Client: The target is the Fe-S cluster assembly protein HesB, or possibly one domain of it, and the binder is a nanobody.

Target sequence: MLTLTENASTIVKTLVDQTEVGDDAGLRFSQEDPSAGALTVTTAEQPVPGDAVVESDGAKVFLDETAAVALGDQVLDANVDQSGAVQFSIIPSAAPTA

Starting nanobody: QVQLVETGGGLVQAGGSLRLSCAASGRISSFYSYAWFRQAPGTEREFVALITRDGGTSYADSVKGRFVISRDNDKNMAYLQMNSLKSEDTAIYYCGADNSRSRAGGKPLILIQYWGQGTQVTVSS

Modelled complex:
């Protein structure tokens, strides 16, 4: 199951608050072309029927069926760059590093 | 079917320089963004630098002014020039790439989802 870092949860909530209205809104991941492995992320007012829903610290993430498989147990992290653009990272879920 | 391979890591004395390279290959021949992340033992993977296809760059505060990211789109290469190295720069450095354009509420989003295996950089005092 996908997990969110604390930074990712904060940034997802911020993005949703700025661009969507409603308590059900979240960040939605979908996979346009499973053979290429590319993912698309957008804001959504609510999950699509059949989506997996991940909640972390009030942040909501929706995954379509193919994205849920592709992301597996990986970690979603996020940063904001100097221009204010958001950067998400899908980090492999390795054992906690020493 | 995307492969990223980092090279250029090694042992260097504090104050020294290294240049990392990231070679991209596979079915996708052009990436929107390349990024460098690093991870020291017992820490989380940390953002270092990013460059977009249009040449926009961004840096973590800890490396700003010392590191320079660049790319060669014809060769599918990204580079990280690391200057004035400090012991706290010791880490495994990972190349990452973004093959998609994503937007949330009209704002650009970058999604780093492809990773190399990493190259060790060790800065001795």
């Amino acid at each position: 199951m996908l997990t969110l870092t604390e930074n990712a949860s904060t940034i997802v909530k911020t993005l949703v608050d700025q661009t969507e209205v409603g308590d059900d809104a979240g960040l939605r991941f979908s996979q346009e072309d499973p053979s290429a492995g590319a993912l698309t992320v957008t804001t959504a007012e609510q999950p699509v029927p059949g989506d997996a829903v991940v909640e972390s610290d009030g942040a909501k993430v929706f995954l379509d069926e193919t994205a849920a498989v592709a992301l597996g147990d990986q970690v979603l992290d996020a940063n904001v760059d100097q221009s204010g653009a958001v950067q998400f990272s899908i980090i492999p879920s390795a054992a906690p590093t020493a | 079917q995307v492969q990223l391979v980092e090279t250029g890591g090694g042992l260097v004395q504090a104050g020294g320089s290294l240049r990392l390279s990231c070679a991209a290959s596979g079915r996708i021949s052009s990436f929107y963004s390349y990024a460098w992340f690093r991870q020291a033992p017992g820490t989380e993977r940390e953002f270092v630098a990013l460059i977009t296809r249009d040449g926009g760059t961004s840096y973590a505060d800890s490396v700003k002014g010392r590191f320079v990211i660049s790319r060669d789109n014809d060769k599918n290469m990204a580079y990280l020039q690391m200057n004035s190295l400090k012991s706290e720069d010791t880490a495994i450095y990972y190349c990452g790439a973004d093959n998609s354009r994503s937007r949330a509420g009209g704002k650009p989003l970058i999604l780093i989802q492809y990773w190399g295996q990493g190259t060790q950089v060790t800065v001795s005092s």

What is the site like?

Consultant: It centres on two target stretches, Ala36 to Thr43 and Val86 to Pro92, both containing strands. The nanobody meets them mainly through CDR3. Its numbering is sequential, not an antibody scheme. All structures and outcomes here are computed rather than measured.

Client: The first candidate is S100V in CDR3, where Ser100 only grazes target Leu39. Does it raise, lower or preserve binding?

Consultant: It is predicted to preserve it, relative to the parent sequence, meaning the best design so far. Valine brushes target Ala38, Leu39 and Thr40, probably too lightly to matter. Serine stays.

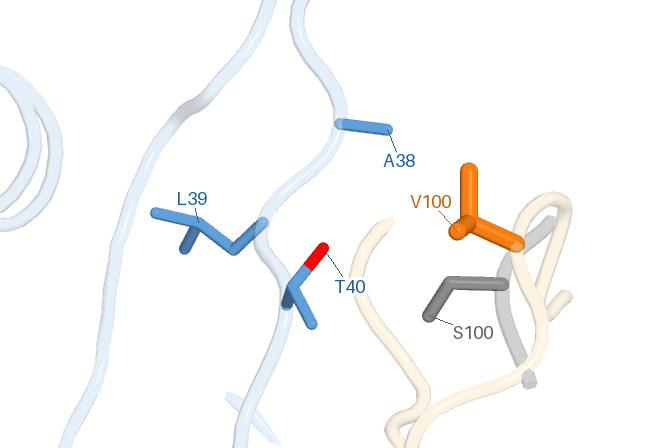
S100V is shown with the old side chain gray, the new one orange, and target Ala38, Leu39 and Thr40 blue. Each close-up shows one of several predicted models, with close polar atoms joined by dashes; some don't hold up in repeat predictions, and the text doesn't count them.

Client: CDR3's Leu111 nestles against target Phe29, Leu39, Phe88 and Ile90. After L111F, does the nanobody bind more or less avidly?

Consultant: Less avidly, the prediction suggests. No reliable pose emerges, so the new contacts are unknown. This hydrophobic pocket may fit leucine better than a rigid ring.

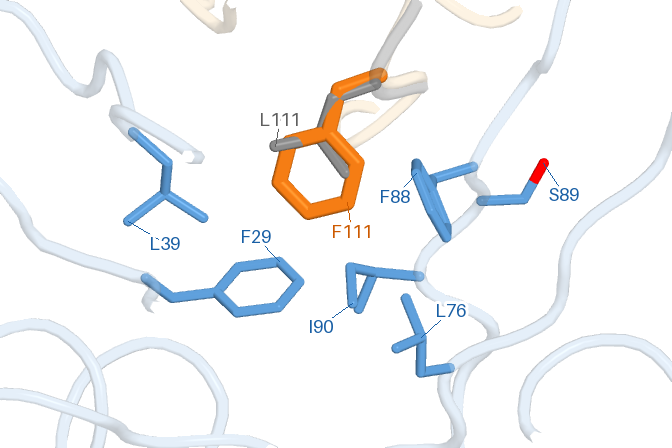
L111F is shown with target Phe29, Leu39, Leu76, Phe88, Ser89 and Ile90.

Client: Ile112 in CDR3 pairs its backbone with target Phe88 and Ile90 and rests on Ser89. Would I112W lose grip?

Consultant: No, its predicted grip stays about the same. Tryptophan keeps those contacts and hydrogen-bonds to target Gln87, but binder Phe37, Arg45 and Leu111 lose packing against target Ser89, Ile91 and Phe29, respectively. Gain and losses may cancel, and isoleucine stays.

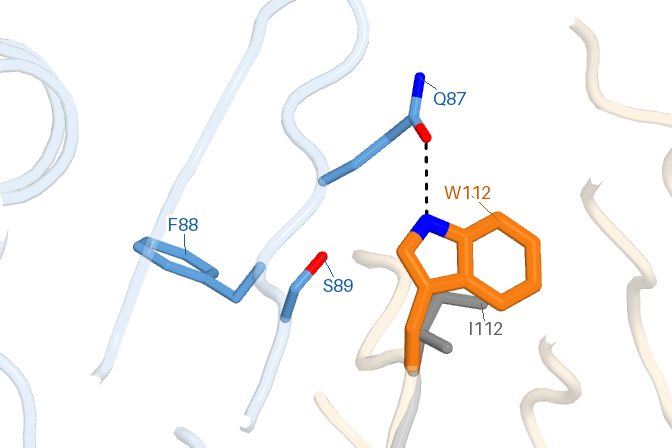
I112W is shown with target Gln87, Phe88 and Ser89.

Client: Ser33 in CDR1 has no steady contact with the target. S33A: keep or toss?

Consultant: Keep; predicted binding improves, making this the parent sequence. Alanine has no lasting contact either, and binder Gln113 and Tyr114 lose hydrogen bonds to target Gly37 and Ala36. The contacts don't explain the gain.

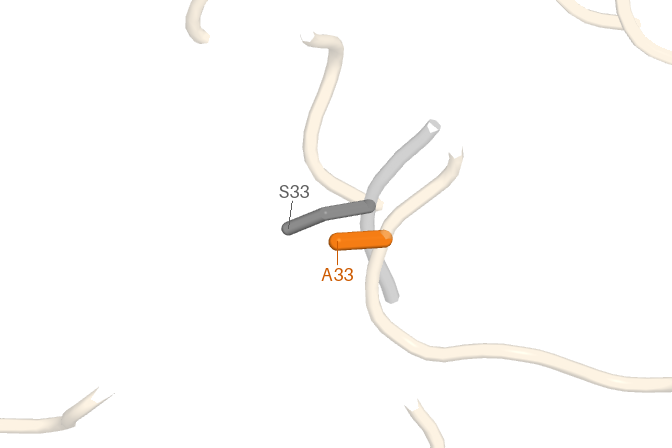
S33A is shown with no target residue near enough to draw.

Client: Back to binder Ile112, lying along target Phe88 to Ile90. Does I112Q raise, lower or preserve binding?

Consultant: It lowers predicted binding sharply, leaving no trustworthy pose. A flexible, polar glutamine may support the paired strand less well than isoleucine, whose branch at the beta carbon favors an extended backbone.

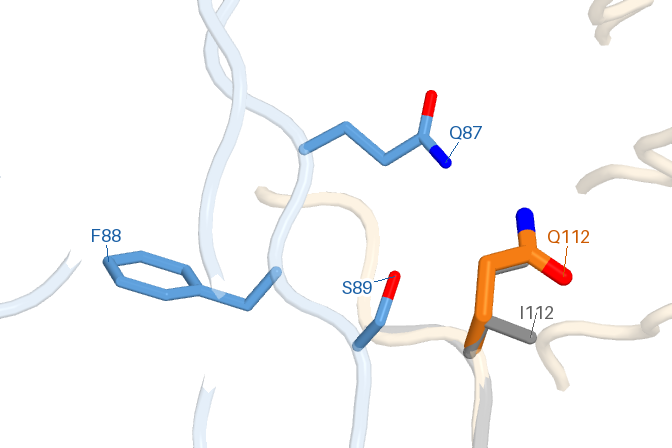
I112Q appears beside target Gln87, Phe88 and Ser89.

Client: CDR3's Ile110 leans on target Gln87 and bonds backbone to backbone with Phe88. Is binding more or less avid after I110D?

Consultant: Less avid, as modelled. Aspartate keeps both contacts and even adds a backbone bond to target Val86. The cost may come from putting a charged, poor strand former where a nonpolar side chain sits.

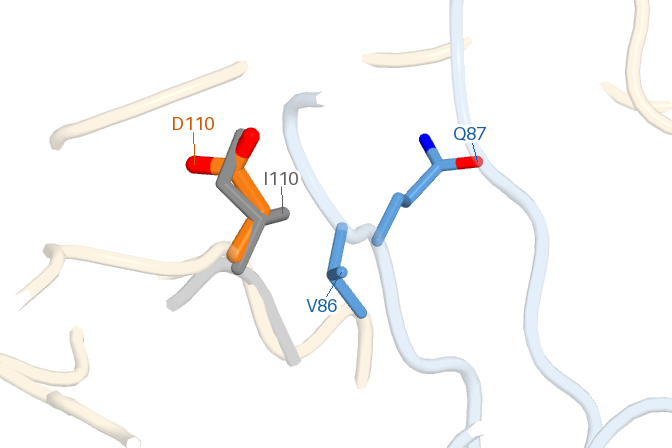
I110D appears beside target Val86 and Gln87.

Client: Ser102 in CDR3 touches target Val41 and hydrogen-bonds to its backbone. Would the S102I candidate lose grip?

Consultant: Yes, its grip is expected to loosen greatly, and it has no dependable pose. Isoleucine lacks the hydroxyl for that bond and probably crowds the target strand.

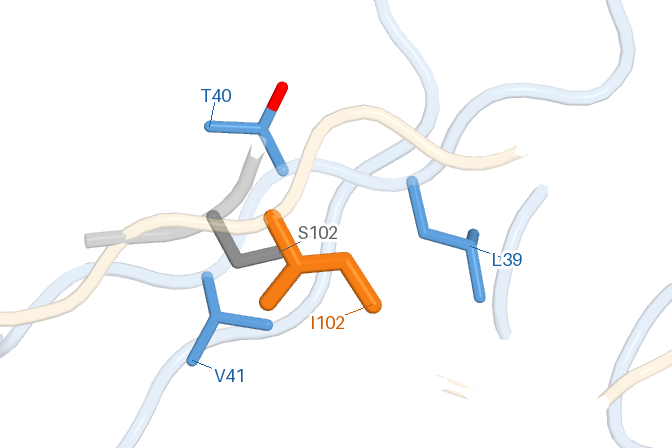
S102I is drawn with target Leu39, Thr40 and Val41.

Client: S102Y replaces the same serine at target Val41 with tyrosine. Keep or toss?

Consultant: Toss; computed binding worsens. Tyrosine packs against target Val41 without the hydrogen bond, and binder Arg103 loses its backbone bond there too, though bonds form elsewhere to target Val86 and Gly37. A hydroxyl on so long a side chain apparently cannot stand in for serine's.

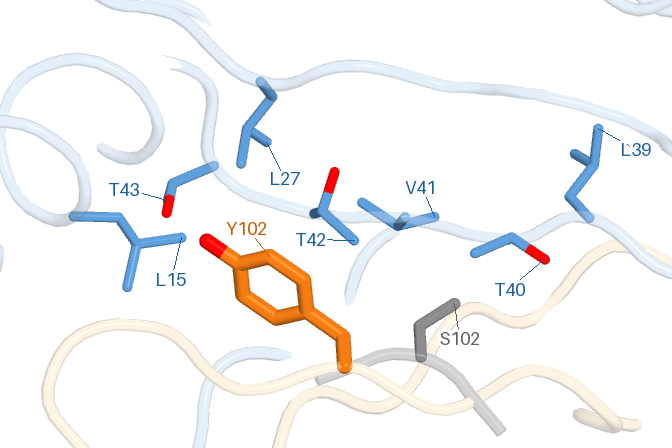
S102Y is drawn with target Leu15, Leu27 and Leu39 through Thr43.

Client: What does L111W do to binding, given the binder leucine's seat among target Phe29, Leu39, Phe88 and Ile90?

Consultant: It lowers it greatly in the prediction, with no convincing placement. Together with phenylalanine, this suggests that the larger the ring, the worse the fit in that pocket.

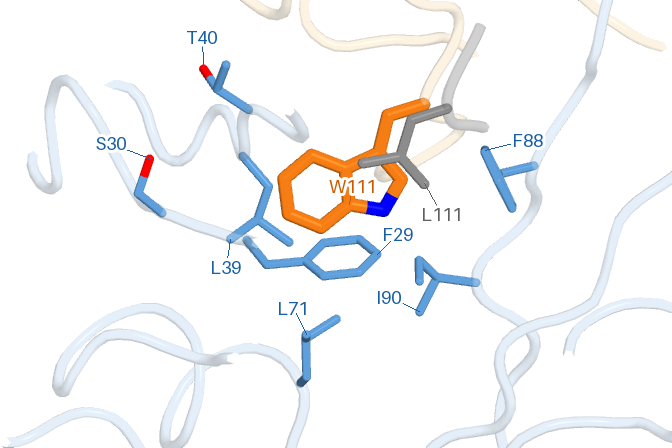
L111W is laid onto the parent's pose, with target residues including Phe29, Leu39, Phe88 and Ile90.

Client: Gly105 in CDR3 just skims target Thr19 and Thr43. After G105N, does the nanobody bind more or less avidly?

Consultant: More avidly, by prediction, so the mutation joins the parent sequence. Asparagine lightly touches target Leu15, Gln18 and Thr19, and binder Trp115 gains packing against target Ile91. Replacing glycine may also steady the loop.

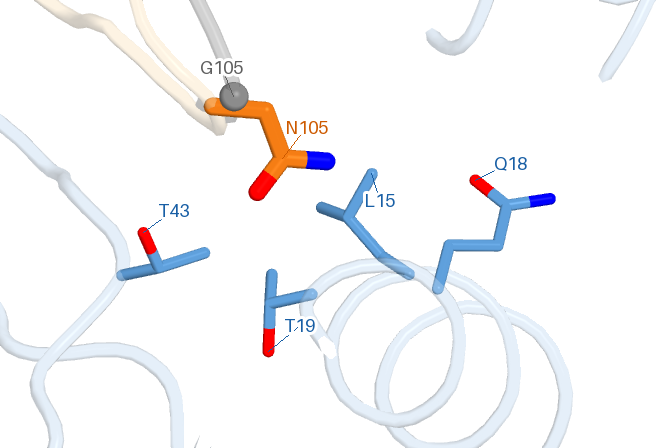
G105N is shown with target Leu15, Gln18, Thr19 and Thr43.

Client: Leu50 in CDR2 lies against target Gln87. Would L50H loosen the grip?

Consultant: No, the modelled grip is about the same. Histidine hydrogen-bonds to target Gln87 and binder Ile112 now packs there, while binder Ala104 leaves target Leu15. It looks like an even trade, and leucine stays.

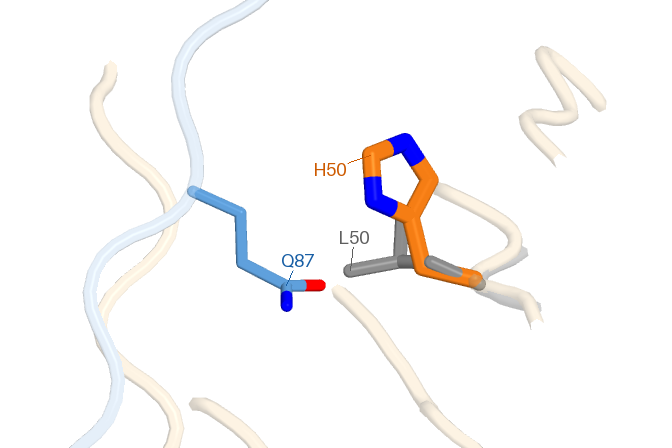
L50H is shown with target Gln87.

Client: I112Y puts tyrosine where the binder's isoleucine meets target Phe88, Ser89 and Ile90. Keep or toss?

Consultant: Toss; predicted binding is far worse. The backbone bonds persist, and tyrosine packs and hydrogen-bonds with target Gln87. However, it leaves target Ser89, binder Phe37 loses target Ser89 and Ile91, and binder Ala104 loses target Leu15. Disturbed packing may contribute, but tryptophan also disturbs packing and is tolerated in the starting sequence, so the contacts don't explain the size of the drop.

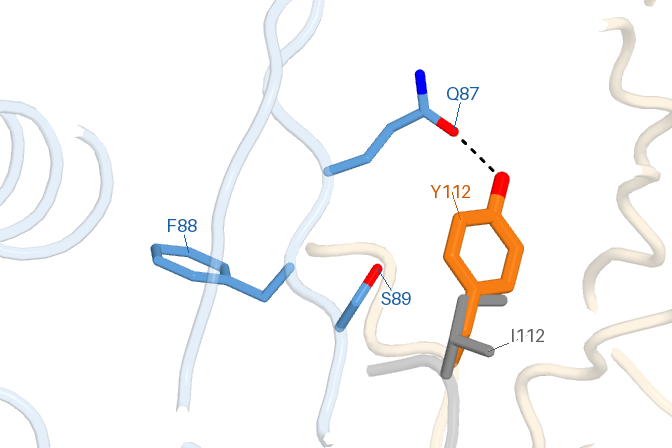
I112Y appears with target Gln87, Phe88 and Ser89.

Client: Does I110L raise, lower or preserve binding? That binder isoleucine contacts target Gln87 and Phe88.

Consultant: It is computed to lower it. Leucine keeps both contacts. Binder Asp61 and Gln113 gain contacts with target Gln82 and Ile90, while binder Phe37 and Ala104 lose theirs with target Ile91 and Leu15. Like aspartate, leucine lacks a beta branch, which this strand may prefer.

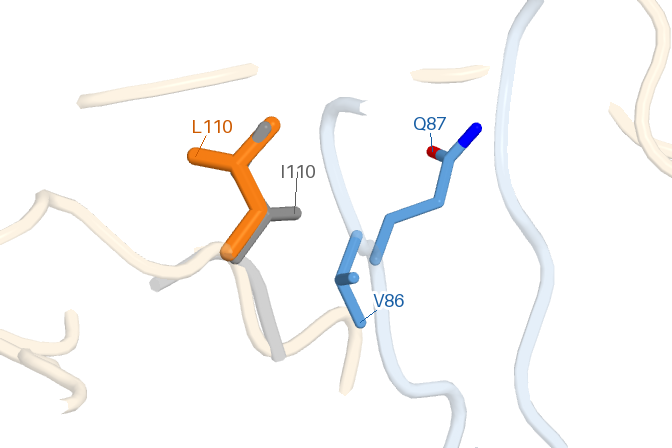
I110L appears with target Val86 and Gln87.

Client: CDR3's Arg103 uses its backbone to bond with target Val41 and Thr42. More or less avid after R103E?

Consultant: Less avid, the prediction says. Glutamate keeps only the bond to target Val41, and binder Phe37 comes away from target Ser89 and Ile91. The target is acidic overall, so reversing the charge may be unfavorable, though no salt bridge is seen for the arginine.

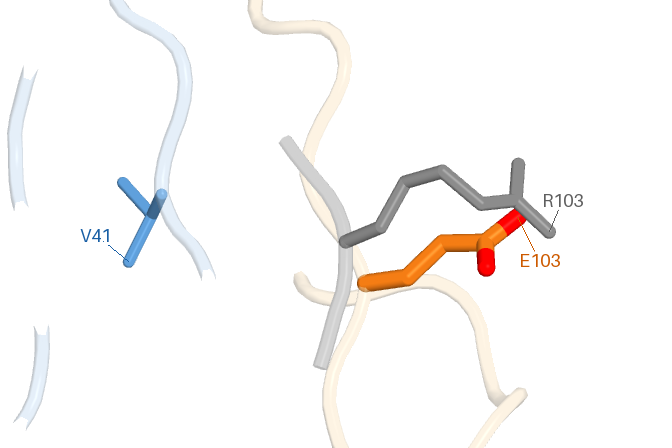
R103E is drawn with target Val41.

Client: Would I112L lose grip? It swaps the binder's isoleucine over target Ser89 for an isomer.

Consultant: Yes, its predicted grip loosens. Leucine keeps the same contacts and binder Gln113 regains its bond to target Gly37, but framework Phe37 and Arg45 lose their packing at target Ser89 and Ile91. Side-chain shape seems to matter here, beyond hydrophobicity.

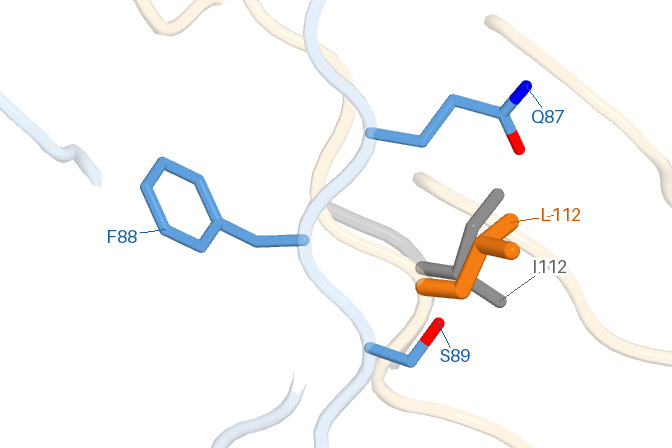
I112L is drawn with target Gln87, Phe88 and Ser89.

Client: Ile28 in CDR1 sits against target Ala36. I28M: keep or toss?

Consultant: Either; predicted binding is essentially unaffected, so the parent sequence stands. Methionine makes no lasting contact, which suggests that this peripheral touch contributes little.

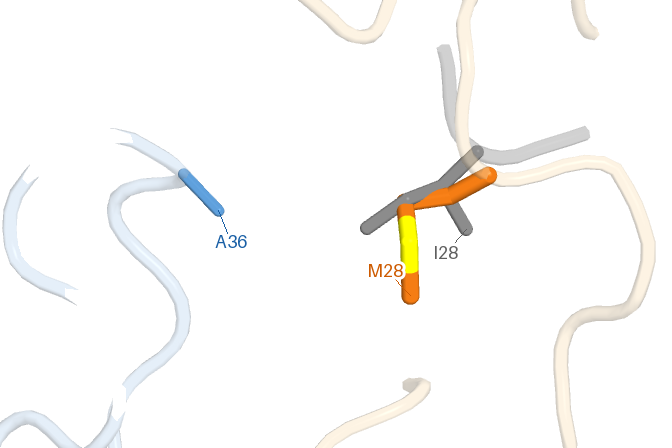
I28M is shown with target Ala36.

Client: Ala104 in CDR3 rests on target Leu15. Does A104L raise, lower or preserve binding?

Consultant: It raises predicted binding, and this candidate becomes the parent sequence. Leucine packs against target Val41 and the pose shifts. Binder Ser102 moves its hydrogen bond from target Val41 to Leu39, binder Arg103 adds a backbone bond to that same Leu39, and binder Asn99 meets target Ala38, although binder Leu111 loses target Phe29. The larger nonpolar side chain probably seats the loop better along the target strand.

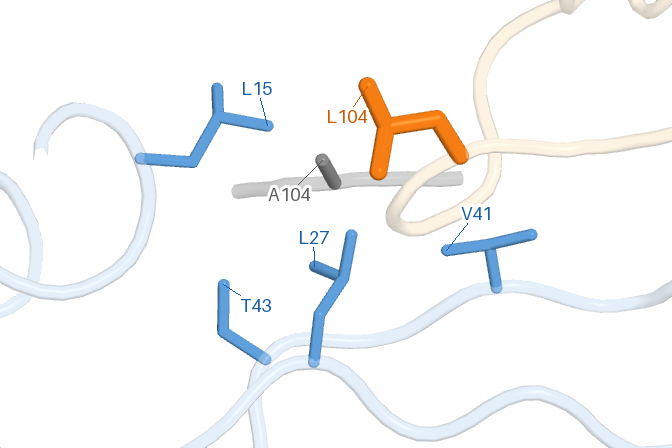
A104L is shown with target Leu15, Leu27, Val41 and Thr43.

Client: L104G removes the side chain now lying on target Val41. Does that candidate bind more or less avidly?

Consultant: Far less avidly, as predicted. Glycine has no steady contact. Binder Ser102 and Arg103 lose their bonds to target Leu39, and binder Asn105 its backbone bond to target Val41, despite some added packing by binder Ser102 and Leu111. Leucine likely anchors a stretch that glycine leaves too mobile.

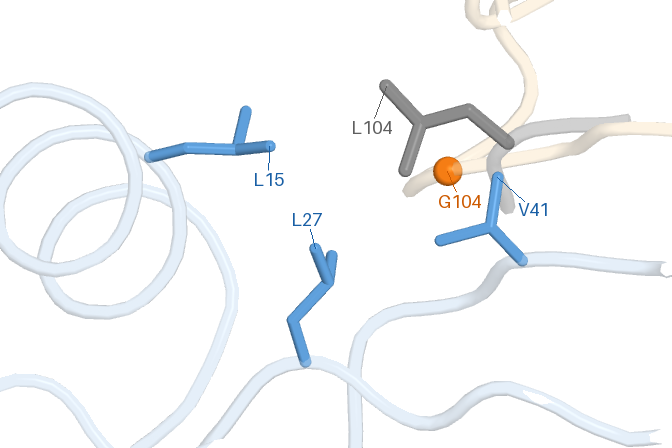
L104G is shown with target Leu15, Leu27 and Val41.

Client: Which design is best overall?

Consultant: The one carrying S33A, G105N and A104L. It is predicted to bind far better than the start, with moderate confidence in the modelled interface.

Final sequence: QVQLVETGGGLVQAGGSLRLSCAASGRISSFYAYAWFRQAPGTEREFVALITRDGGTSYADSVKGRFVISRDNDKNMAYLQMNSLKSEDTAIYYCGADNSRSRLNGKPLILIQYWGQGTQVTVSS

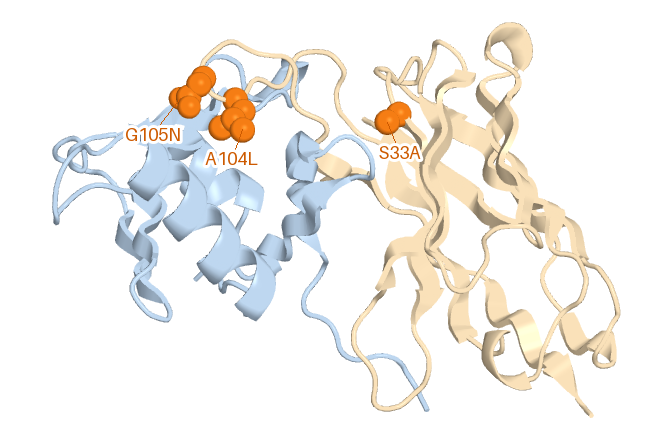
The whole final complex is shown with the target pale blue, the binder pale orange, and side chains that differ from the start as orange spheres.

Client: So what does this target want from a binder?

Consultant: The predictions favor a CDR3 that pairs its backbone with two target strands. On one side, binder Ile110 and Ile112 bond to target Phe88 and Ile90, with binder Leu111 between them reaching target Leu39, Phe88 and Ile90. Beta-branched isoleucines flanking a leucine suit this stretch. Framework Phe37, Arg45 and Trp115 add packing around target Ser89, Ile91 and Pro92.

On the other side, along target Leu39 to Thr43, they favor a small hydrogen-bonding serine at binder position 102, arginine over glutamate at 103, a hydrophobic leucine at 104 and asparagine over glycine at 105. Alanine is favored at 33 for unclear reasons, while the swaps at 28, 50 and 100 make little difference.

In the binder, the predictions argue against aromatic rings at 111, bulk at 102, glycine at 104, aspartate or leucine at 110, and glutamine, tyrosine or leucine at 112. An extra hydrogen bond to target Gln87 brings no predicted gain in any candidate that makes one, so judge a new contact together with what it displaces.